Design review of an antibody Fv against a bacterial head-tail adaptor protein

The binder covers a surface of the head-tail adaptor protein made mostly of strands, bordered by loops and a short helical stretch, with charged and hydrophobic side chains intermixed. All structures and binding changes here are computed predictions, not measurements.

Target: MYYLRPGNLYKDFVIEPLMAEKSTTGRAATKYDTESRQLLRGVLSDASPEVIERFSQNAHPVTHQIVQRGKPKAKDGDRLILENRAYYVEGVDPLGNLGLYTLYYVQQREDTHNGN

Starting binder: VH: QVQLQQSGAELVRAGSSVKMSCKASGYILSNHKLNWVKQRPGQGLEWIGYILASYDLVSYNEKFKGKTTLTVDRSSSTAYMQLRSLTSEDAAVYFCARMPSGYLSPEEIEKLSWGQGTTLTVSS VL: DIQMTQTTSSLSASLGDRVTISCRASQDPMYEVNWYQQKPDGTVKLLIYYASKLQSGVPSRFSGSGSGTDYSLTISNLEHEDIATYFCQQEDENSATFGGGTKLEIK

Folding the sequences together gives this model.
């Protein structure tokens, strides 16, 4: 585990929280909060083969992992933006809930910077 | 060498607003946090907030929410801080600064610097 | 927010001395502690980042150390140019906090 060493591995991701939006038809539209954004400092890595298999039955397979120090700053359904890349949070593991580290299982999708 | 050049000293009436600038030379501000720091006469440094130009993302010290607005003009590599409803408590030197944050490439380490400060005097 | 405390507000030392300036964090900042020098003319520059890494162009007589909540800046072989106020600073991705500063004078 290399998330204990600061330096060239840490990146600051923009957290865009998932919003629930009430619609007149009773169907929710997926939206992300782009006005109340904060940063999340984490280390990005490819998902391990074990993690890929663990999430293989999901509608959104996991491609990467992000390790953050401290308690969770993002939740399931949020997206994390690094430059032109978006990483959608598919799972959050607070690693025994001790407040030391948080692991995010994420799916990288195509560039969302130019789209909504 | 990267430099942050701040606008000149300001003398402004209590109750009004002021907008000061910080221009980066030698790079574009787009993916770099630009911090603002307050220092009252004879006192220490107090963090106001930062702006991250590429996302138009701001983070404020809670003490300064409502008092300050941070903006950036990416085309001119110039950041701005506006202070509103000025009182004698706002009389200070204000710095812009690029400070360590997360990963620092060799190129990014070389761009860490402080502006020279802008002195704000508030008249009654 | 993490509070940064420098209990020594000023100190006086002789040329050639070694001094240590202390800084305590209210919570573990995980080595995200920086040190700045403010000269009497008001100019500020970074000396040390990540608790112990020396910024380019800073003399090697400056060093930083610490762990947990306790951090320090050490200046060896003091020179006249070291007359300044020294601030520690904690940083995370969304905020920053400065210590109160330690003014160094040379006898």

Numbering is sequential along each chain. Binder residues are marked VH or VL, and unmarked residues are the target's. Initially, VH Y55 and L57 lie against target V14, VH Y103 pairs backbones with target Y10, and VL E32, E91 and E93 gather around target R41. This design is the first running best.

Step 1 makes VH S101N + VH Y103V + VL E93K, and its predicted effect is to reduce binding greatly. The variant cannot be placed reliably, so its contacts are unknown. VH S101 had hydrogen-bonded to target D12 and R41, and VL E93 had a salt bridge with target K73. A lysine there could be repelled, though no substitution is tested alone.

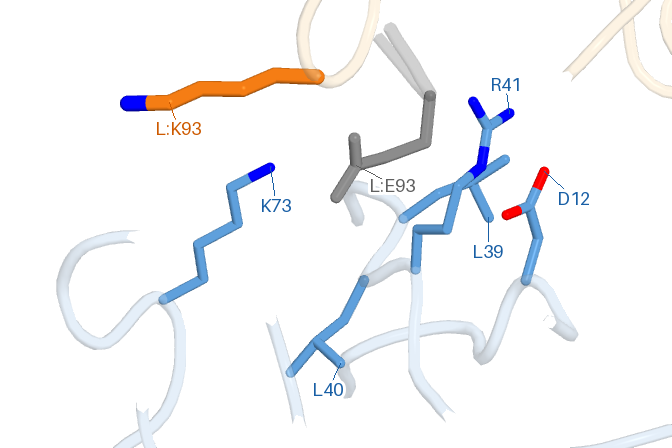
VL E93K overlaid on the earlier pose near target R41 and K73, with the old side chain gray, the new one orange and target residues blue. Throughout, dashed lines are the polar contacts of just the one model drawn; the text goes by what most predictions agree on, which may be fewer bonds.

In step 2, the predicted outcome of VH Y55N + VH S101N + VH Y103R + VL D92W is a large loss of binding. No dependable pose emerges. Asparagine may be too small to replace the VH Y55 ring against target V14, while adding arginine and removing aspartate may suit the surroundings of target R41 poorly.

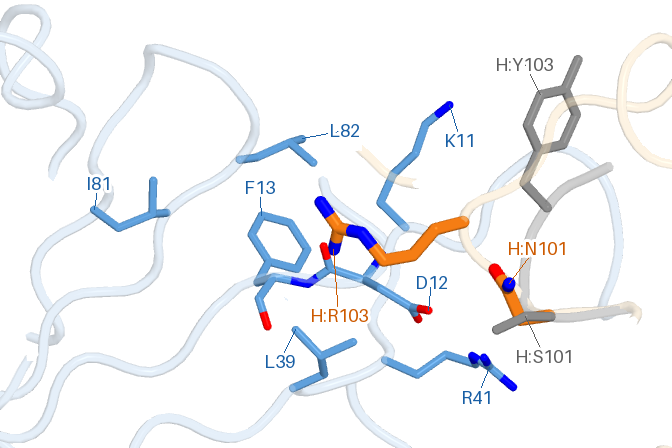
VH Y103R and VH S101N overlaid on the earlier pose near target K11, D12 and R41.

With step 3's VH Y55L + VH D56W, the binder is expected to underperform the running best. The tyrosine had packed against target V14 and hydrogen-bonded with R37 and the E83 backbone; both new residues merely graze R37. The salt bridge from VH K33 to target D12 and the backbone bond to Y10 also go, suggesting a wider loosening.

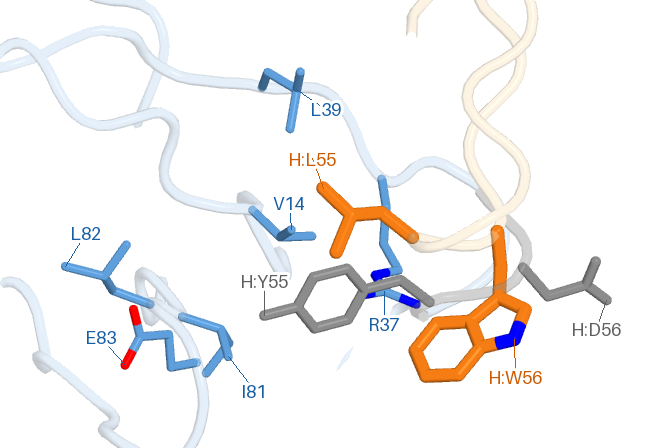
VH Y55L and VH D56W beside target V14, R37 and E83.

Step 4's variant, VH S54D + VH Y55W + VH Y103F + VL E93N, is predicted to associate far less readily. Its placement is uncertain. Both aromatic positions stay aromatic, but tryptophan lacks the VH Y55 hydroxyl, and neutral VL N93 cannot form a salt bridge with target K73. Either could contribute. The starting design remains the running best.

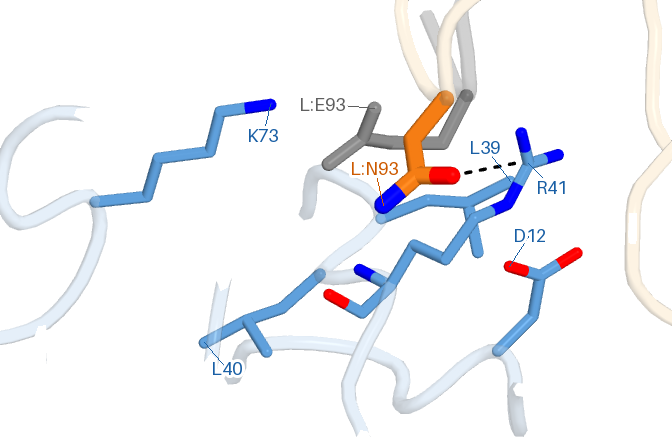
VL E93N with target L39, L40, R41 and K73.

For step 5's VH S54K + VL E32L, modelled affinity rises, and both substitutions carry forward. VH position 54 has no stable target contact before or after. VL L32 gives up a salt bridge to target R41 and only brushes it. VH L57 trades target V14 for Q38, and bonds to D12 and E83 disappear. These contacts do not explain the gain.

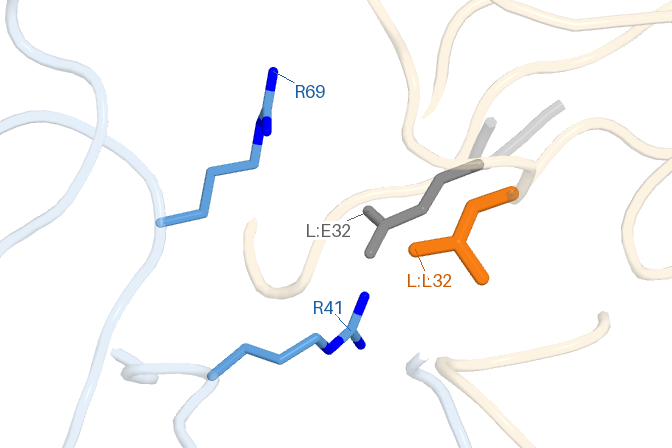
VL E32L beside target R41 and R69.

What step 6's VL Y50F + VL E91Q + VL N94T does to predicted binding is reduce it sharply. There is no trustworthy pose to inspect. Phenylalanine lacks the hydroxyl for VL Y50's bond to the target G7 backbone, and VL N94 had held target L39. Neutralizing VL E91 may be costly with the VL E32 bridge to target R41 already gone.

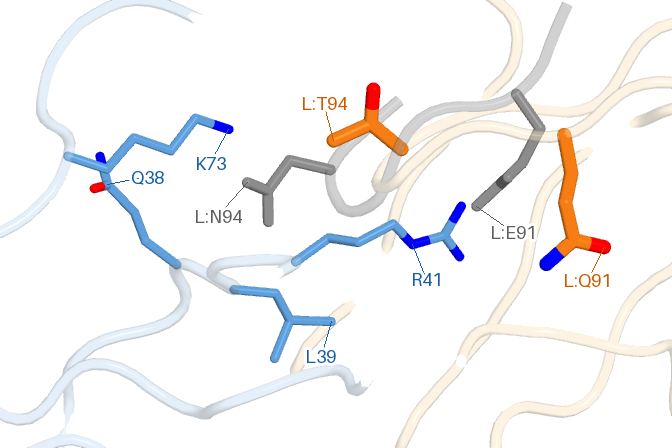
VL N94T and VL E91Q with target L39, R41 and K73.

In step 7, the computed outcome of VH L57I + VH Y103N + VL P29A is a gain in binding, giving a new running best. VH I57 keeps leucine's packing along target R37, Q38 and L39, and VL position 29 still makes no lasting contact. Where VH Y103 had come to rest on target G7 and Y10, asparagine pairs backbones with Y10 and packs against K11. VH G102 gains a backbone bond to target D12, and VH L52 meets target L39 as VL N94 releases it. The smaller VH N103 may let its loop settle closer, although its share is not isolated.

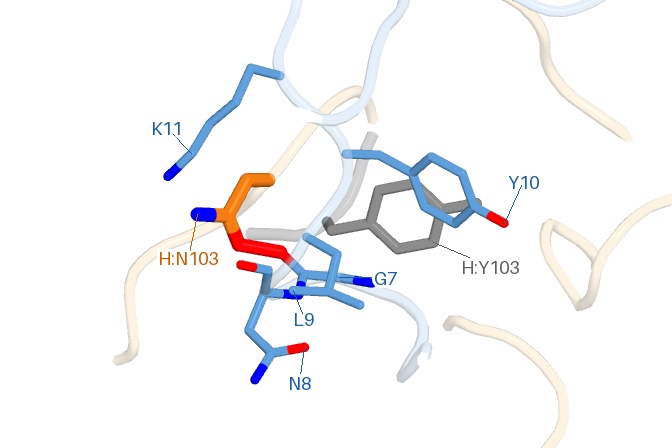
VH Y103N near target G7, Y10 and K11, with the old binder overlaid on the new pose.

With step 8's VH K33R + VH Y50W + VL L32K, the binder is expected to fall far short of the running best. Its pose is unresolved. VH K33 already sat near the like charge of target R41, and VL L32 lay against target Y10. Extra positive charge here, or tryptophan's bulk beside target L39, may be unwelcome.

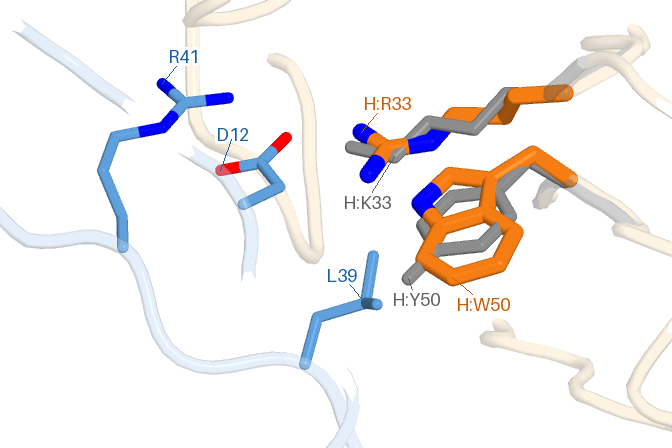
VH K33R and VH Y50W overlaid on the earlier pose near target D12, L39 and R41.

Step 9's variant, VH Y55K + VH I57D + VL Q27D, is predicted to associate much less readily. It has no reliable bound arrangement. VL Q27 had only skimmed target R69, whereas the two VH residues covered target V14 and R37 through L39. Charged replacements plausibly spoil that largely nonpolar packing.

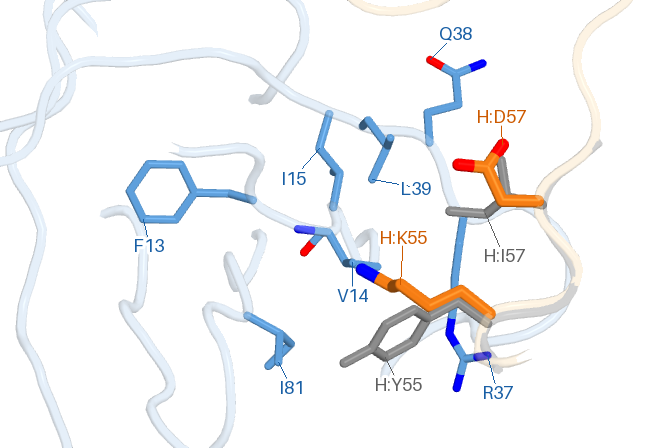
VH Y55K and VH I57D overlaid on the earlier pose near target V14, R37, Q38 and L39.

For step 10's VH G102P + VL M30D + VL E91D + VL N94D, predicted affinity rises, and all four substitutions carry forward. Proline exchanges glycine's backbone bond for packing against target Y10, K11, D12 and R41. Where methionine simply leaned on target R69, VL D30 forms a salt bridge with it and hydrogen-bonds to target Y10. The shorter VL D91 keeps its bridge to target R41 and no longer sits close to the like charge of D12. VL D94 adds a bridge to target K73. Better charge matching and fuller packing may both help.

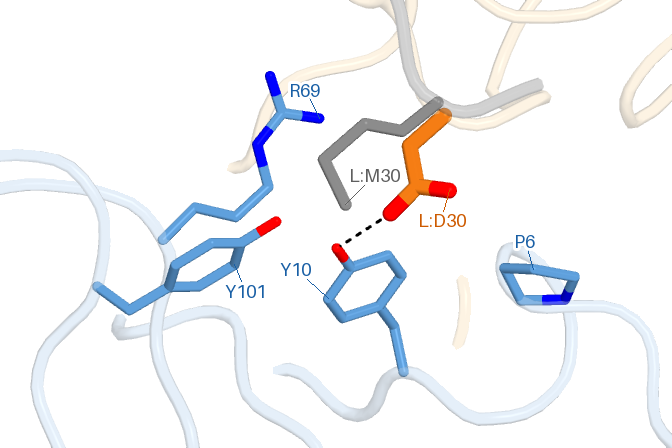
VL M30D among target P6, Y10, R69 and Y101.

Step 11 makes VH Y50M + VL D28I + VL D30T + VL D91T, and its modelled effect is to reduce binding greatly. The new contacts cannot be established. VH Y50 had hardly touched the target, but the three aspartates had engaged target R69, Y10 and R41, so losing acids beside those arginines is a plausible cause.

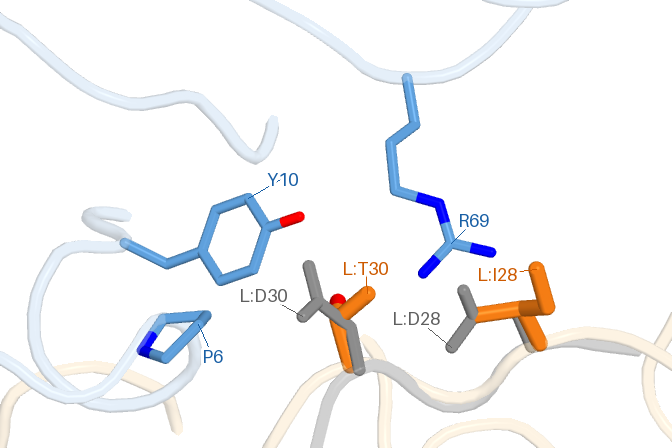
VL D30T and VL D28I overlaid on the earlier pose near target P6, Y10 and R69.

In step 12, the predicted outcome of VH N103D + VL D30W + VL S52T is a loss of binding. In the running best, VH N103 hydrogen-bonds to the target D12 backbone; aspartate instead brings like charges together. VL W30 lies against target Y10, R69 and Y101 but forfeits the salt bridge and hydrogen bond. VL position 52 remains without steady contact. The added packing apparently cannot offset the polar losses.

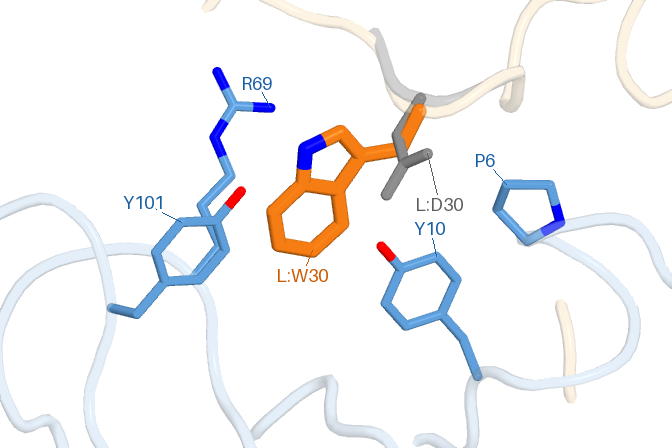
VL D30W among target P6, Y10, R69 and Y101.

With step 13's VH N103Y + VL D30M, the binder is expected to trail the running best by a wide margin. Both restore starting residues, yet the pose shifts. The tyrosine leaves target D12 for N8, Y10, R41 and R69, while the methionine leaves Y10 and R69 for L100. VH P102 also loses target K11 and D12. The original residues seem to fit poorly among their changed neighbours.

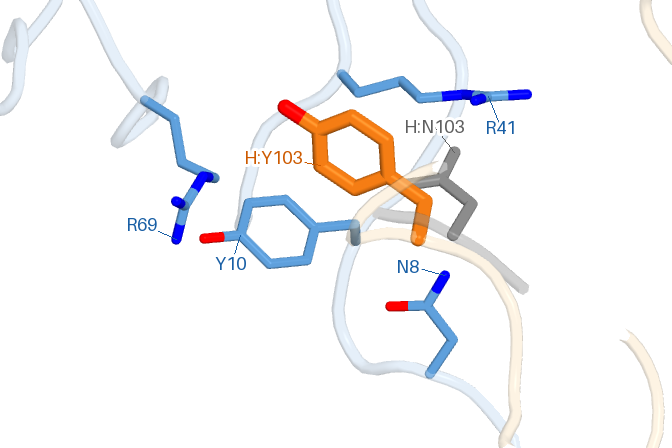
VH N103Y near target N8, Y10, R41 and R69, with the old binder overlaid on the new pose.

Step 14's variant, VL A29L + VL Y31E + VL L32N + VL K53R, is predicted to associate about as readily as the running best, and is not kept. VL E31 swaps packing on target P6 for a salt bridge with R5, while VL N32 loosens contact with target G7 and Y10. The other two positions scarcely engage. A backbone bond to target K11 appears and one to R69 goes, so gains and losses may cancel.

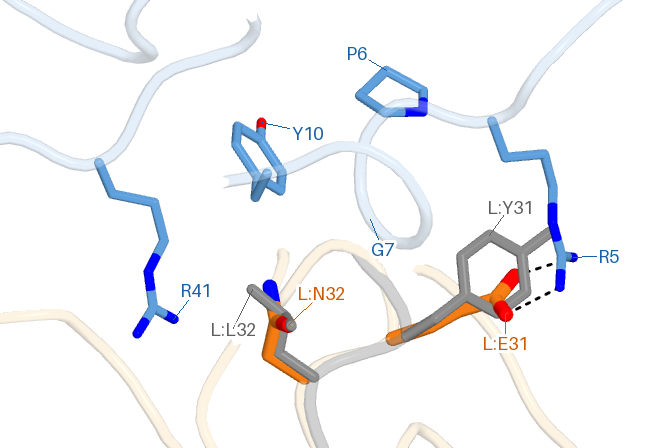
VL L32N and VL Y31E near target R5, P6, G7 and Y10.

The best design overall comes from step 10 and is predicted to bind far better than the start, with a confidently modelled interface. It carries VH S54K + L57I + G102P + Y103N and VL P29A + M30D + E32L + E91D + N94D.

Final binder: VH: QVQLQQSGAELVRAGSSVKMSCKASGYILSNHKLNWVKQRPGQGLEWIGYILAKYDIVSYNEKFKGKTTLTVDRSSSTAYMQLRSLTSEDAAVYFCARMPSPNLSPEEIEKLSWGQGTTLTVSS VL: DIQMTQTTSSLSASLGDRVTISCRASQDADYLVNWYQQKPDGTVKLLIYYASKLQSGVPSRFSGSGSGTDYSLTISNLEHEDIATYFCQQDDEDSATFGGGTKLEIK

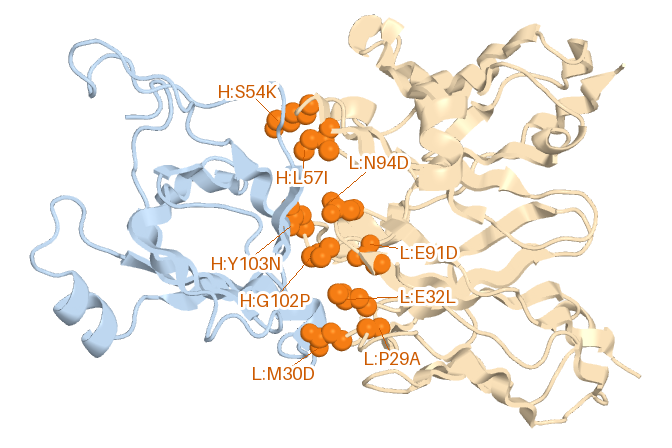
The whole final complex, with the target pale blue, the binder pale orange and side chains that differ from the start as orange spheres.

The predictions favor acids facing the target's basic residues: VL D30 at R69, VL D91 at R41, and VL E93 and VL D94 at K73. They favor compact residues along target Y10 to D12, namely proline at VH 102 and neutral asparagine at VH 103. They also favor tyrosine at VH 55 and a branched hydrophobic residue at VH 57, covering target V14 and R37 through L39. Not every salt bridge is needed, since VL 32 does well as leucine, and VL 31 appears to allow some variation.

The predictions argue against removing the acids at VL 30, 91 and 93, charging VH 55 and 57, or putting an acid or a bulky ring at VH 103 in the final setting. Because every step combines substitutions, these preferences for single positions remain inferences.